Q: The target is a peptidoglycan-binding protein from an unclassified Streptomyces: MLSVGSRGPDVVDLQQRLQGIGLYTGAADGYFDVSLQTALRRYQTARNIPQEDGAYGPLTRVVLTAETG

The starting antibody Fv, numbered sequentially along each chain, is: VH: QVQLVESGGGVVQPGRSLRLSCAASGFTLSKYFMHWVRQAPGKGLEWVAVIFAGVDYKYYTDSVKGRFTISRDNSKNTLYLQMNTLRAEDTAVYYCARRLKKKGRFYSHAMDVWGKGTTVTVSS VL: DIQMTQSPSSLSASVGDRVTITCRASQSVFKFLNWYQQKPGKAPKLLIYAASSLQSGVPSRFSGSGSGTDFTLTISSLQPEDFATYYCQQDFYYPFTFGGGTKVEIK

A model of the two together, with the target as the first chain:
């Protein structure tokens, strides 16, 4: 599970997928900040995933990667 | 040749059930997100449900949630819509549709292949 | 639910006319807006996806523009086969709502 403060290649992948949707406009720099969290929450609201709100958990990962694959 | 053919529509009384089928040919149904969309007589289009490719995830419009179930049988290359507790407002032509698929980082639920539709009439 | 408001609900036009149809979302759907054409007794046909991307096999006289809440479908020179009902649909927020449709008729 990734959240604010997480870093690494999994954060880069998340950033790139949310950039592709147009929800994240920051750099894909591998640092999970508040702007990435805001973009992630918008996606989770759009997909009705309240249980992982603001965190990149297993359900959000499955849904996002299936839709942006 | 890519094709979708719906069947299983009919005239039923309120409270009854129907199962719609959508037979796919020319492509592997399990590799695509699939949708159901309906159109009441003389009305516009209403999105009903989606089933994801590759994962066990489904979503429904609120008016059918708890009553309808989208599913597929990969061995028959067929999509289903089980419709329970039917109401008069469920009367419509029901279309199955395939999500557009592109290579790379792609997001869209545009529907590029549609069936001809099957008619469900719920009346007493 | 996202409300999708199409304007006009119907219009009359002649072959060769430029036709513009608008679609407004009740909140931003970013670029995730599709356009479909439907003729009586037929299934819808995809014209435009992702606001402005032309679907394979669709004539280049069709174009889409816009982002956020305001979107436009344009037919640059109306042909006899273009008399139909046109629907926009947002595909970002569940449920993936359609507009009410715009019927394009022969003048």
């Amino acid at each position: 599970m990734l959240s604010v403060g997480s870093r690494g290649p999994d954060v880069v992948d998340l950033q790139q997928r949310l950039q592709g949707i147009g929800l994240y406009t920051g750099a894909a720099d591998g640092y999970f900040d508040v702007s990435l969290q805001t973009a992630l929450r918008r996606y989770q609201t759009a997909r009705n995933i309240p249980q992982e709100d603001g965190a990149y958990g297993p359900l959000t990962r499955v849904v996002l990667t299936a839709e942006t694959g | 040749q890519v094709q979708l053919v719906e069947s299983g529509g009919g005239v039923v009384q309120p409270g009854r059930s129907l199962r719609l089928s959508c037979a796919a040919s020319g492509f592997t149904l399990s590799k695509y997100f699939m949708h159901w969309v309906r159109q009441a007589p003389g009305k516009g289009l209403e999105w009903v449900a989606v089933i994801f490719a590759g994962v066990d995830y489904k979503y429904y419009t609120d008016s059918v949630k708890g009553r309808f179930t989208i599913s597929r049988d990969n061995s028959k290359n067929t999509l289903y819509l089980q419709m329970n507790t039917l109401r008069a407002e469920d009367t419509a032509v029901y279309y199955c549709a395939r999500r557009l698929k592109k290579k790379g980082r792609f997001y869209s639920h545009a529907m590029d292949v549609w069936g001809k539709g099957t008619t469900v009439t719920v009346s007493s | 639910d996202i409300q999708m408001t199409q304007s006009p609900s119907s219009l009359s036009a002649s072959v060769g006319d430029r036709v513009t149809i608008t679609c407004r979302a009740s909140q931003s759907v970013f670029k995730f807006l599709n356009w479909y054409q439907q003729k009586p007794g037929k299934a819808p046909k995809l014209l435009i996806y992702a606001a402005s991307s032309l679907q394979s096999g669709v004539p280049s006289r069709f174009s889409g523009s816009g982002s956020g809440t305001d979107f436009t479908l344009t037919i640059s020179s109306l042909q006899p086969e273009d008399f139909a009902t046109y629907y926009c649909q947002q595909d970002f927020y569940y449920p993936f709502t359609f507009g009410g449709g715009t019927k394009v008729e022969i003048k």

A: All structures and effects of sequence changes here are computed predictions, not measurements.

Q: What does p.Phe106Leu do in the binder's heavy chain (HC)?

A: HC Phe106, in CDR-H3, only grazes target Glu67 and Thr68. Predicted binding is about the same, so the starting design stays. Leucine merely brushes target Gly20, suggesting a peripheral position.

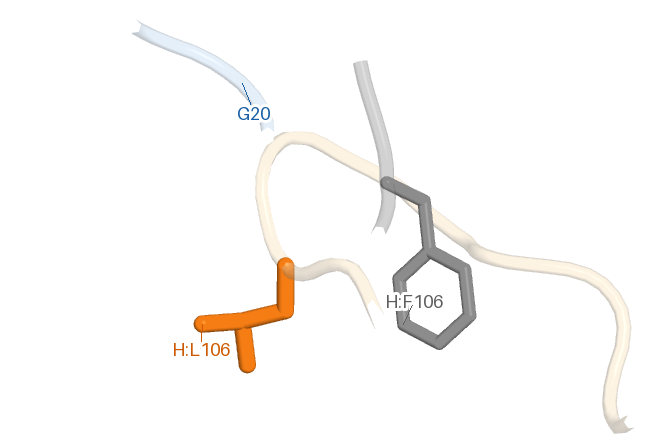
HC p.Phe106Leu near target Gly20, with the old side chain gray, the new one orange and the target blue. Throughout, dashed lines are the polar contacts of just the one model drawn; the discussion ignores those that don't recur across predictions.

Q: What about HC p.Val55Ile with light-chain (LC) p.Tyr94Leu?

A: HC Val55, in CDR-H2, touches target Val62; LC Tyr94, in CDR-L3, lies against target Arg47 and shares a backbone hydrogen bond with Ala46. The pair is predicted to improve binding and is kept. Isoleucine reaches target Val62, Val63 and Ala66, leucine preserves tyrosine's contacts, and LC Phe96 now meets Arg47. Better nonpolar packing may explain the gain, though neither replacement can be credited alone.

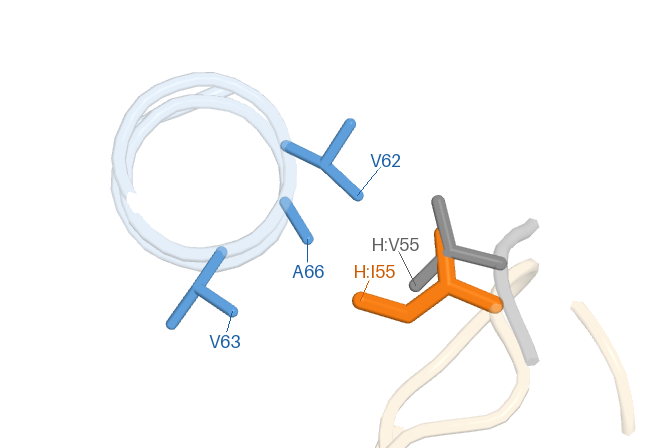
HC p.Val55Ile beside target Val62, Val63 and Ala66.

Q: And HC p.Tyr57Arg on that background?

A: Here HC Tyr57, in CDR-H2, touches target Val63 and hydrogen-bonds to the Arg47 backbone. The mutant is predicted to bind far worse and is dropped. Arginine keeps both contacts, but LC Leu94 loses its backbone bond. A positive charge probably sits poorly between a hydrophobic patch and target Arg47.

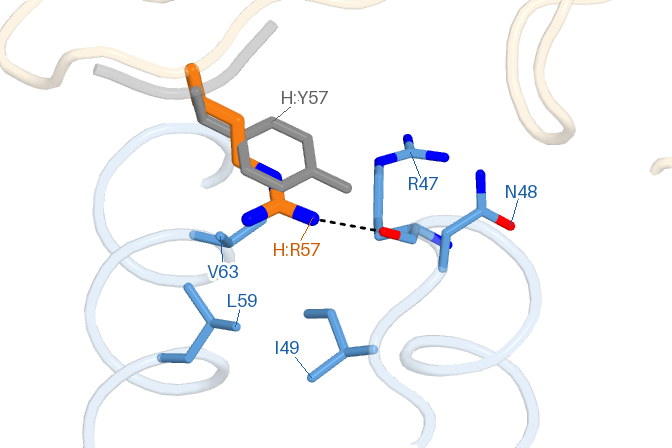
HC p.Tyr57Arg among target Arg47, Leu59 and Val63.

Q: How does HC p.Tyr57Phe with LC p.Leu94Ile fare?

A: HC Tyr57 has those same contacts, while LC Leu94 bonds to target Ala46 and touches Arg47. This combination is expected to enhance affinity and becomes the best design so far. Phenylalanine covers target Leu59 and Val63, isoleucine retains the backbone bond, and HC Tyr59 takes over bonding to the Arg47 backbone. The loops may fit better, but this mutant cannot separate the replacements.

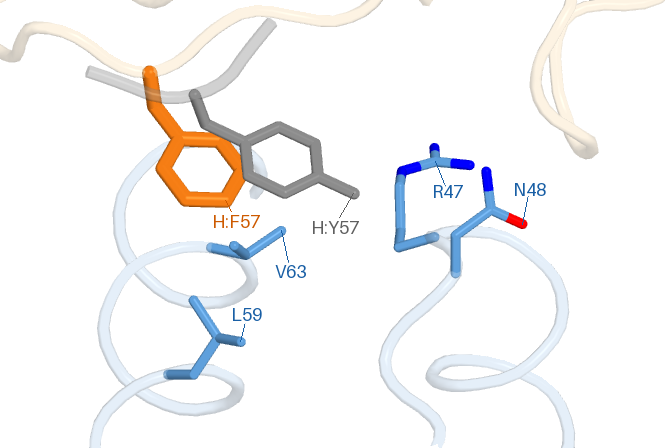
HC p.Tyr57Phe with target Arg47, Leu59 and Val63.

Q: What happens with LC p.Tyr93Ile?

A: LC Tyr93, in CDR-L3, rests on target Ala46. The mutant underperforms in silico, so tyrosine stays. Isoleucine also touches Ala46, and the contacts do not explain the difference.

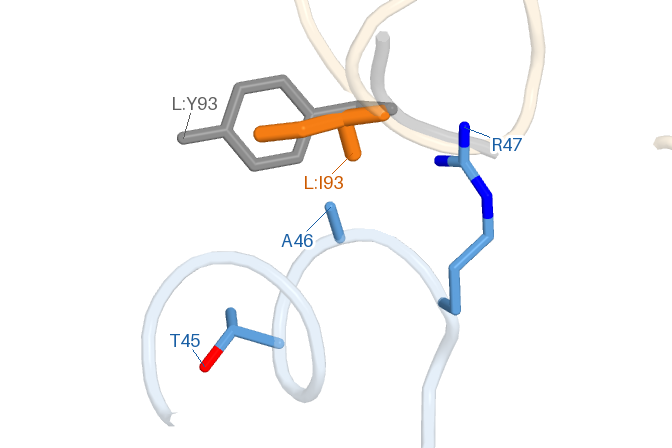
LC p.Tyr93Ile near target Thr45, Ala46 and Arg47.

Q: And HC p.Phe57Arg with LC p.Phe96Leu?

A: HC Phe57 covers target Leu59 and Val63; LC Phe96, in CDR-L3, leans on Arg47. The pair is computed to be strongly unfavorable and is discarded. Arginine trades Leu59 for a bond to the Arg47 backbone, leucine makes no lasting contact, and HC Phe52 loses Val63 and Ala66. Charge and lost packing could both contribute.

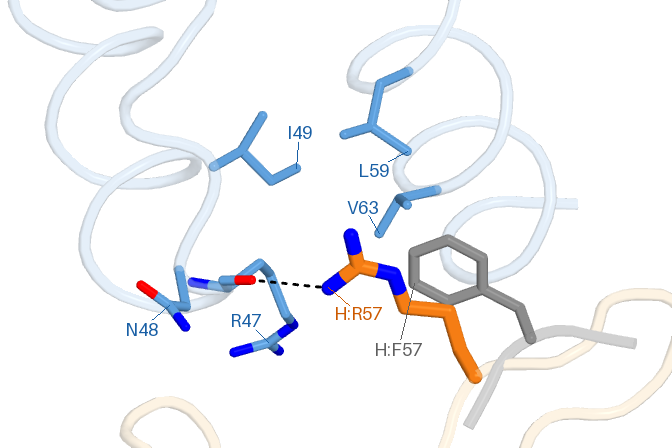
HC p.Phe57Arg facing target Arg47, Leu59 and Val63.

Q: What does restoring tyrosine with LC p.Ile94Tyr do?

A: LC Ile94 bonds backbone to backbone with target Ala46. The reversal is expected to reduce affinity, so isoleucine remains. Tyrosine touches target Arg47 and hydrogen-bonds to Glu67, but the Ala46 bond disappears, as does LC Phe96's contact with Arg47. The larger ring may unsettle the loop.

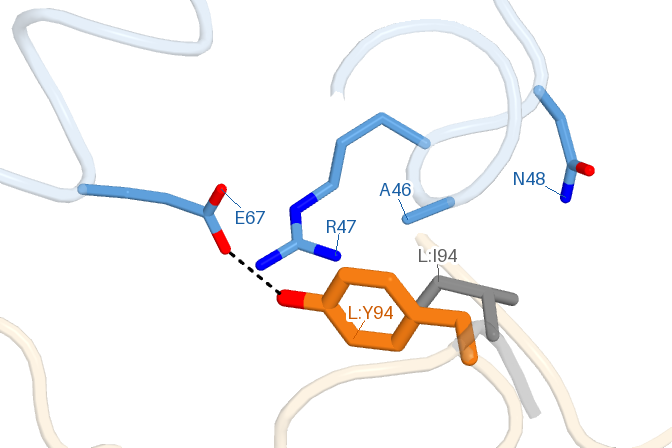
LC p.Ile94Tyr among target Ala46, Arg47 and Glu67.

Q: What about HC p.Phe52Ser with HC p.Phe106Ser?

A: HC Phe52, in CDR-H2, spans target Val63, Ala66 and Glu67, whereas HC Phe106 skims Glu67 and Thr68. The mutant is predicted to bind worse and is set aside. HC Ser106 still skims that surface, but HC Ser52 has no stable contact. Losing the ring against the target helix is the likelier cause, though it is not isolated.

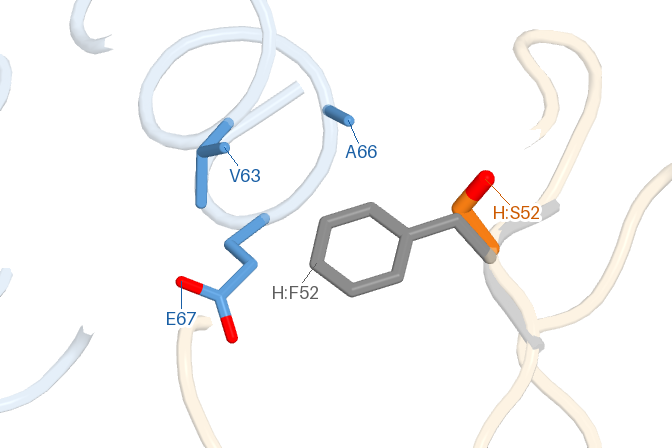
HC p.Phe52Ser opposite target Val63, Ala66 and Glu67.

Q: And HC p.Tyr59Leu with HC p.Tyr107Phe?

A: HC Tyr59, in CDR-H2, touches target Arg47 and bonds to its backbone; HC Tyr107, in CDR-H3, meets Gly20 and Ile21. These replacements are predicted to impair binding and are not kept. Leucine still touches Arg47 but lacks a hydroxyl for the bond, while phenylalanine contacts target Ile21, Tyr43 and Glu67. Either the missing bond or the shifted ring could be responsible.

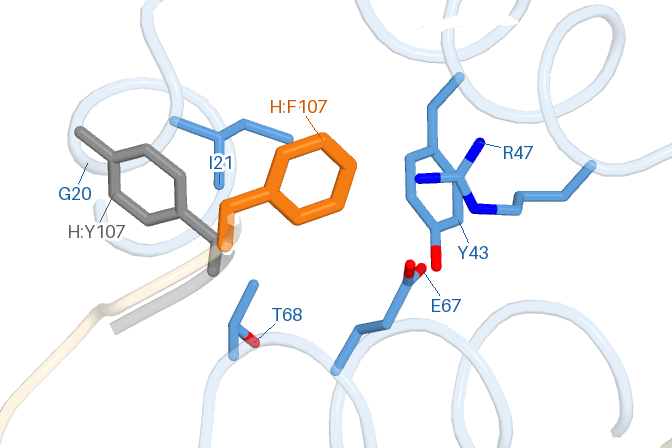
HC p.Tyr107Phe near target Gly20, Ile21, Tyr43 and Glu67.

Q: How about HC p.Arg99Lys with LC p.Phe92Ile?

A: HC Arg99, in CDR-H3, hydrogen-bonds to the target's Glu67 backbone. LC Phe92, in CDR-L3, covers Leu23 and Ala46 and bonds through its own backbone to Arg47. The pair is computed to be unfavorable and is dropped. Lysine makes no steady contact, and isoleucine keeps only the backbone bond. Both may lack the necessary reach.

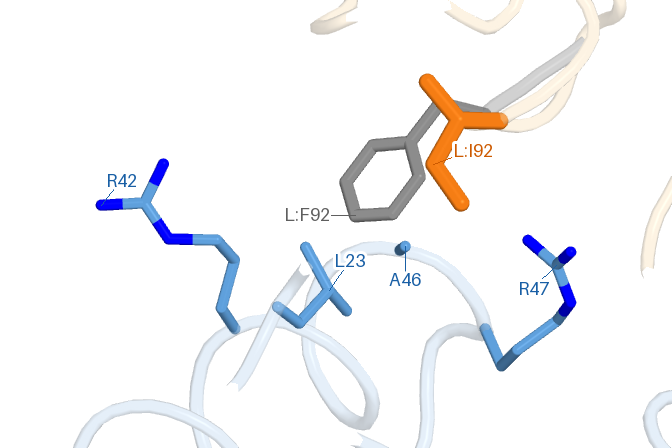
LC p.Phe92Ile beside target Leu23, Ala46 and Arg47.

Q: What if LC p.Phe92Ile comes with LC p.Phe30His instead?

A: LC Phe30, in CDR-L1, shares target Leu23 with LC Phe92. This mutant underperforms the best design so far in silico, so both phenylalanines stay. Histidine only brushes target Gly22, Leu23 and Arg42, isoleucine again keeps just its backbone bond, and LC Ile94 and Phe96 lose their contacts. Uncovering Leu23 is a plausible cost.

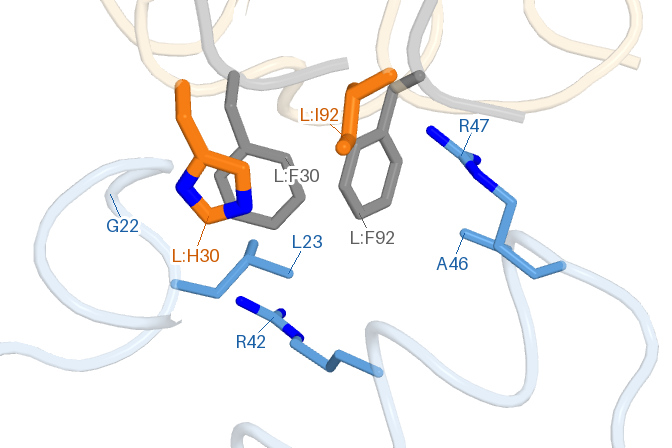
LC p.Phe92Ile and LC p.Phe30His around target Leu23, Arg42 and Ala46.

Q: And HC p.Arg105Lys with LC p.Phe96Val?

A: HC Arg105, in CDR-H3, forms a salt bridge with target Asp13 and lies against the like-charged Arg17; LC Phe96 touches Arg47. The pair is expected to reduce affinity sharply and is rejected. Lysine touches target Gln16 instead, and valine has no lasting contact. The lost salt bridge, the lost ring or both may be responsible.

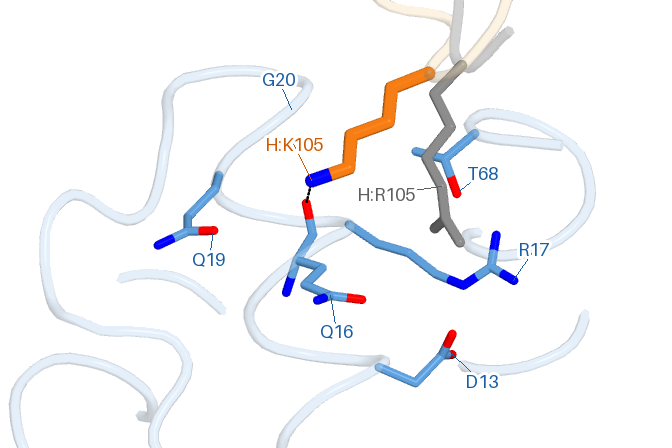
HC p.Arg105Lys near target Asp13, Gln16 and Arg17.

Q: What comes of HC p.Phe57Trp with LC p.Phe96Tyr?

A: HC Phe57 sits on target Leu59 and Val63, and LC Phe96 on Arg47. The mutant is predicted to bind much worse, and neither replacement is kept. Tryptophan retains both contacts, but tyrosine only grazes target Arg47 and Glu67. Each replacement of LC Phe96 accompanies a large drop, suggesting a demanding position, although none occurs alone.

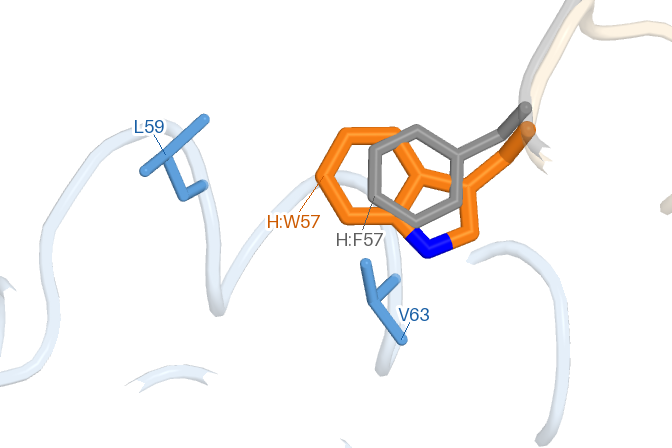
HC p.Phe57Trp against target Leu59 and Val63.

Q: And HC p.Tyr59Phe with LC p.Asp91Ser?

A: HC Tyr59 touches target Arg47 and bonds to its backbone; LC Asp91, in CDR-L3, scarcely reaches that arginine. The combination is predicted to impair binding and is dropped. Phenylalanine keeps the packing without the bond, and serine has no stable contact. This again hints that the hydroxyl matters, though removing a negative charge near Arg47 could also hurt.

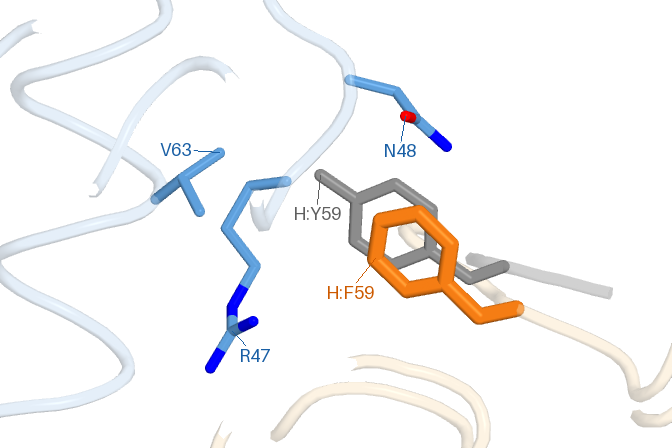
HC p.Tyr59Phe beside target Arg47, Asn48 and Val63.

Q: What does LC p.Phe32His do?

A: LC Phe32, in CDR-L1, rests against target Ile21. The mutant outperforms in silico and becomes the best design so far. Histidine preserves that contact and adds a hydrogen bond to the Ile21 backbone, probably helping because one ring can both pack and bond.

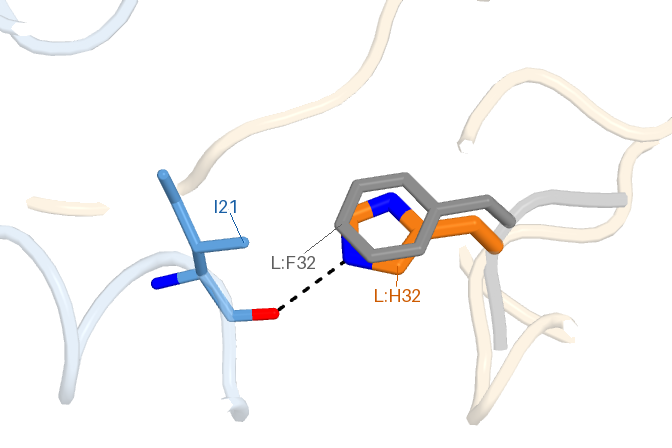
LC p.Phe32His next to target Ile21.

Q: And HC p.Phe57Tyr?

A: HC Phe57 still covers target Leu59 and Val63. The replacement is computed to be roughly neutral, so phenylalanine stays. Tyrosine makes the same contacts, suggesting that its hydroxyl matters little and that the earlier paired gain may owe more to LC p.Leu94Ile.

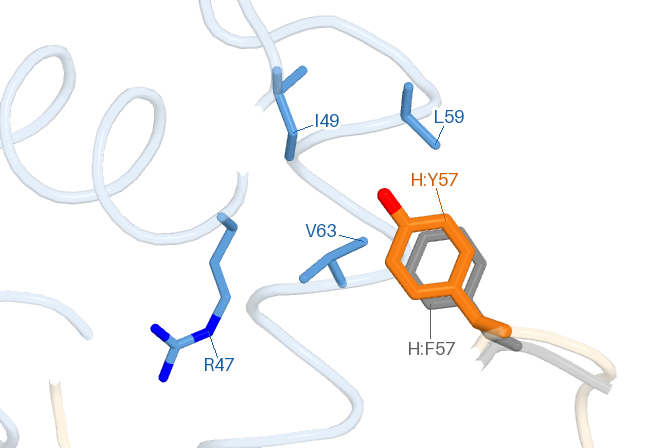
HC p.Phe57Tyr with target Arg47, Leu59 and Val63.

Q: Which design is best overall?

A: The one carrying HC p.Val55Ile, HC p.Tyr57Phe, LC p.Phe32His and LC p.Tyr94Ile, which has a confidently modelled interface and is predicted to bind far better than the start: VH: QVQLVESGGGVVQPGRSLRLSCAASGFTLSKYFMHWVRQAPGKGLEWVAVIFAGIDFKYYTDSVKGRFTISRDNSKNTLYLQMNTLRAEDTAVYYCARRLKKKGRFYSHAMDVWGKGTTVTVSS VL: DIQMTQSPSSLSASVGDRVTITCRASQSVFKHLNWYQQKPGKAPKLLIYAASSLQSGVPSRFSGSGSGTDFTLTISSLQPEDFATYYCQQDFYIPFTFGGGTKVEIK

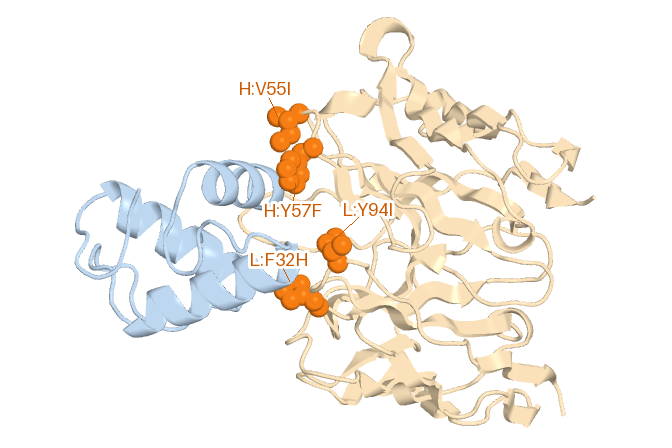
The final complex, with the target pale blue, the binder pale orange and the changed side chains as orange spheres.

Q: What does this target want from a binder?

A: The predictions favor aromatic rings at HC 33, 52 and 57 along the target helix from Leu59 to Glu67, with phenylalanine or tyrosine at HC 57. Around target Leu23, Ala46 and Arg47, they favor LC Tyr93 and Ile94, plus phenylalanines at LC 30, 92 and 96. The favored hydrogen bonds run from LC His32, HC Tyr59 and HC Arg99 to the target backbone at Ile21, Arg47 and Glu67 respectively, and from HC His109 to Glu67.

They argue against arginine at HC 57, isoleucine at LC 93 and tyrosine at LC 94. Less certainly, since the evidence comes from paired replacements, they also disfavor shrinking the contacting rings, altering LC Phe96, removing the HC Tyr59 hydroxyl, or putting lysine in place of HC Arg99 or Arg105.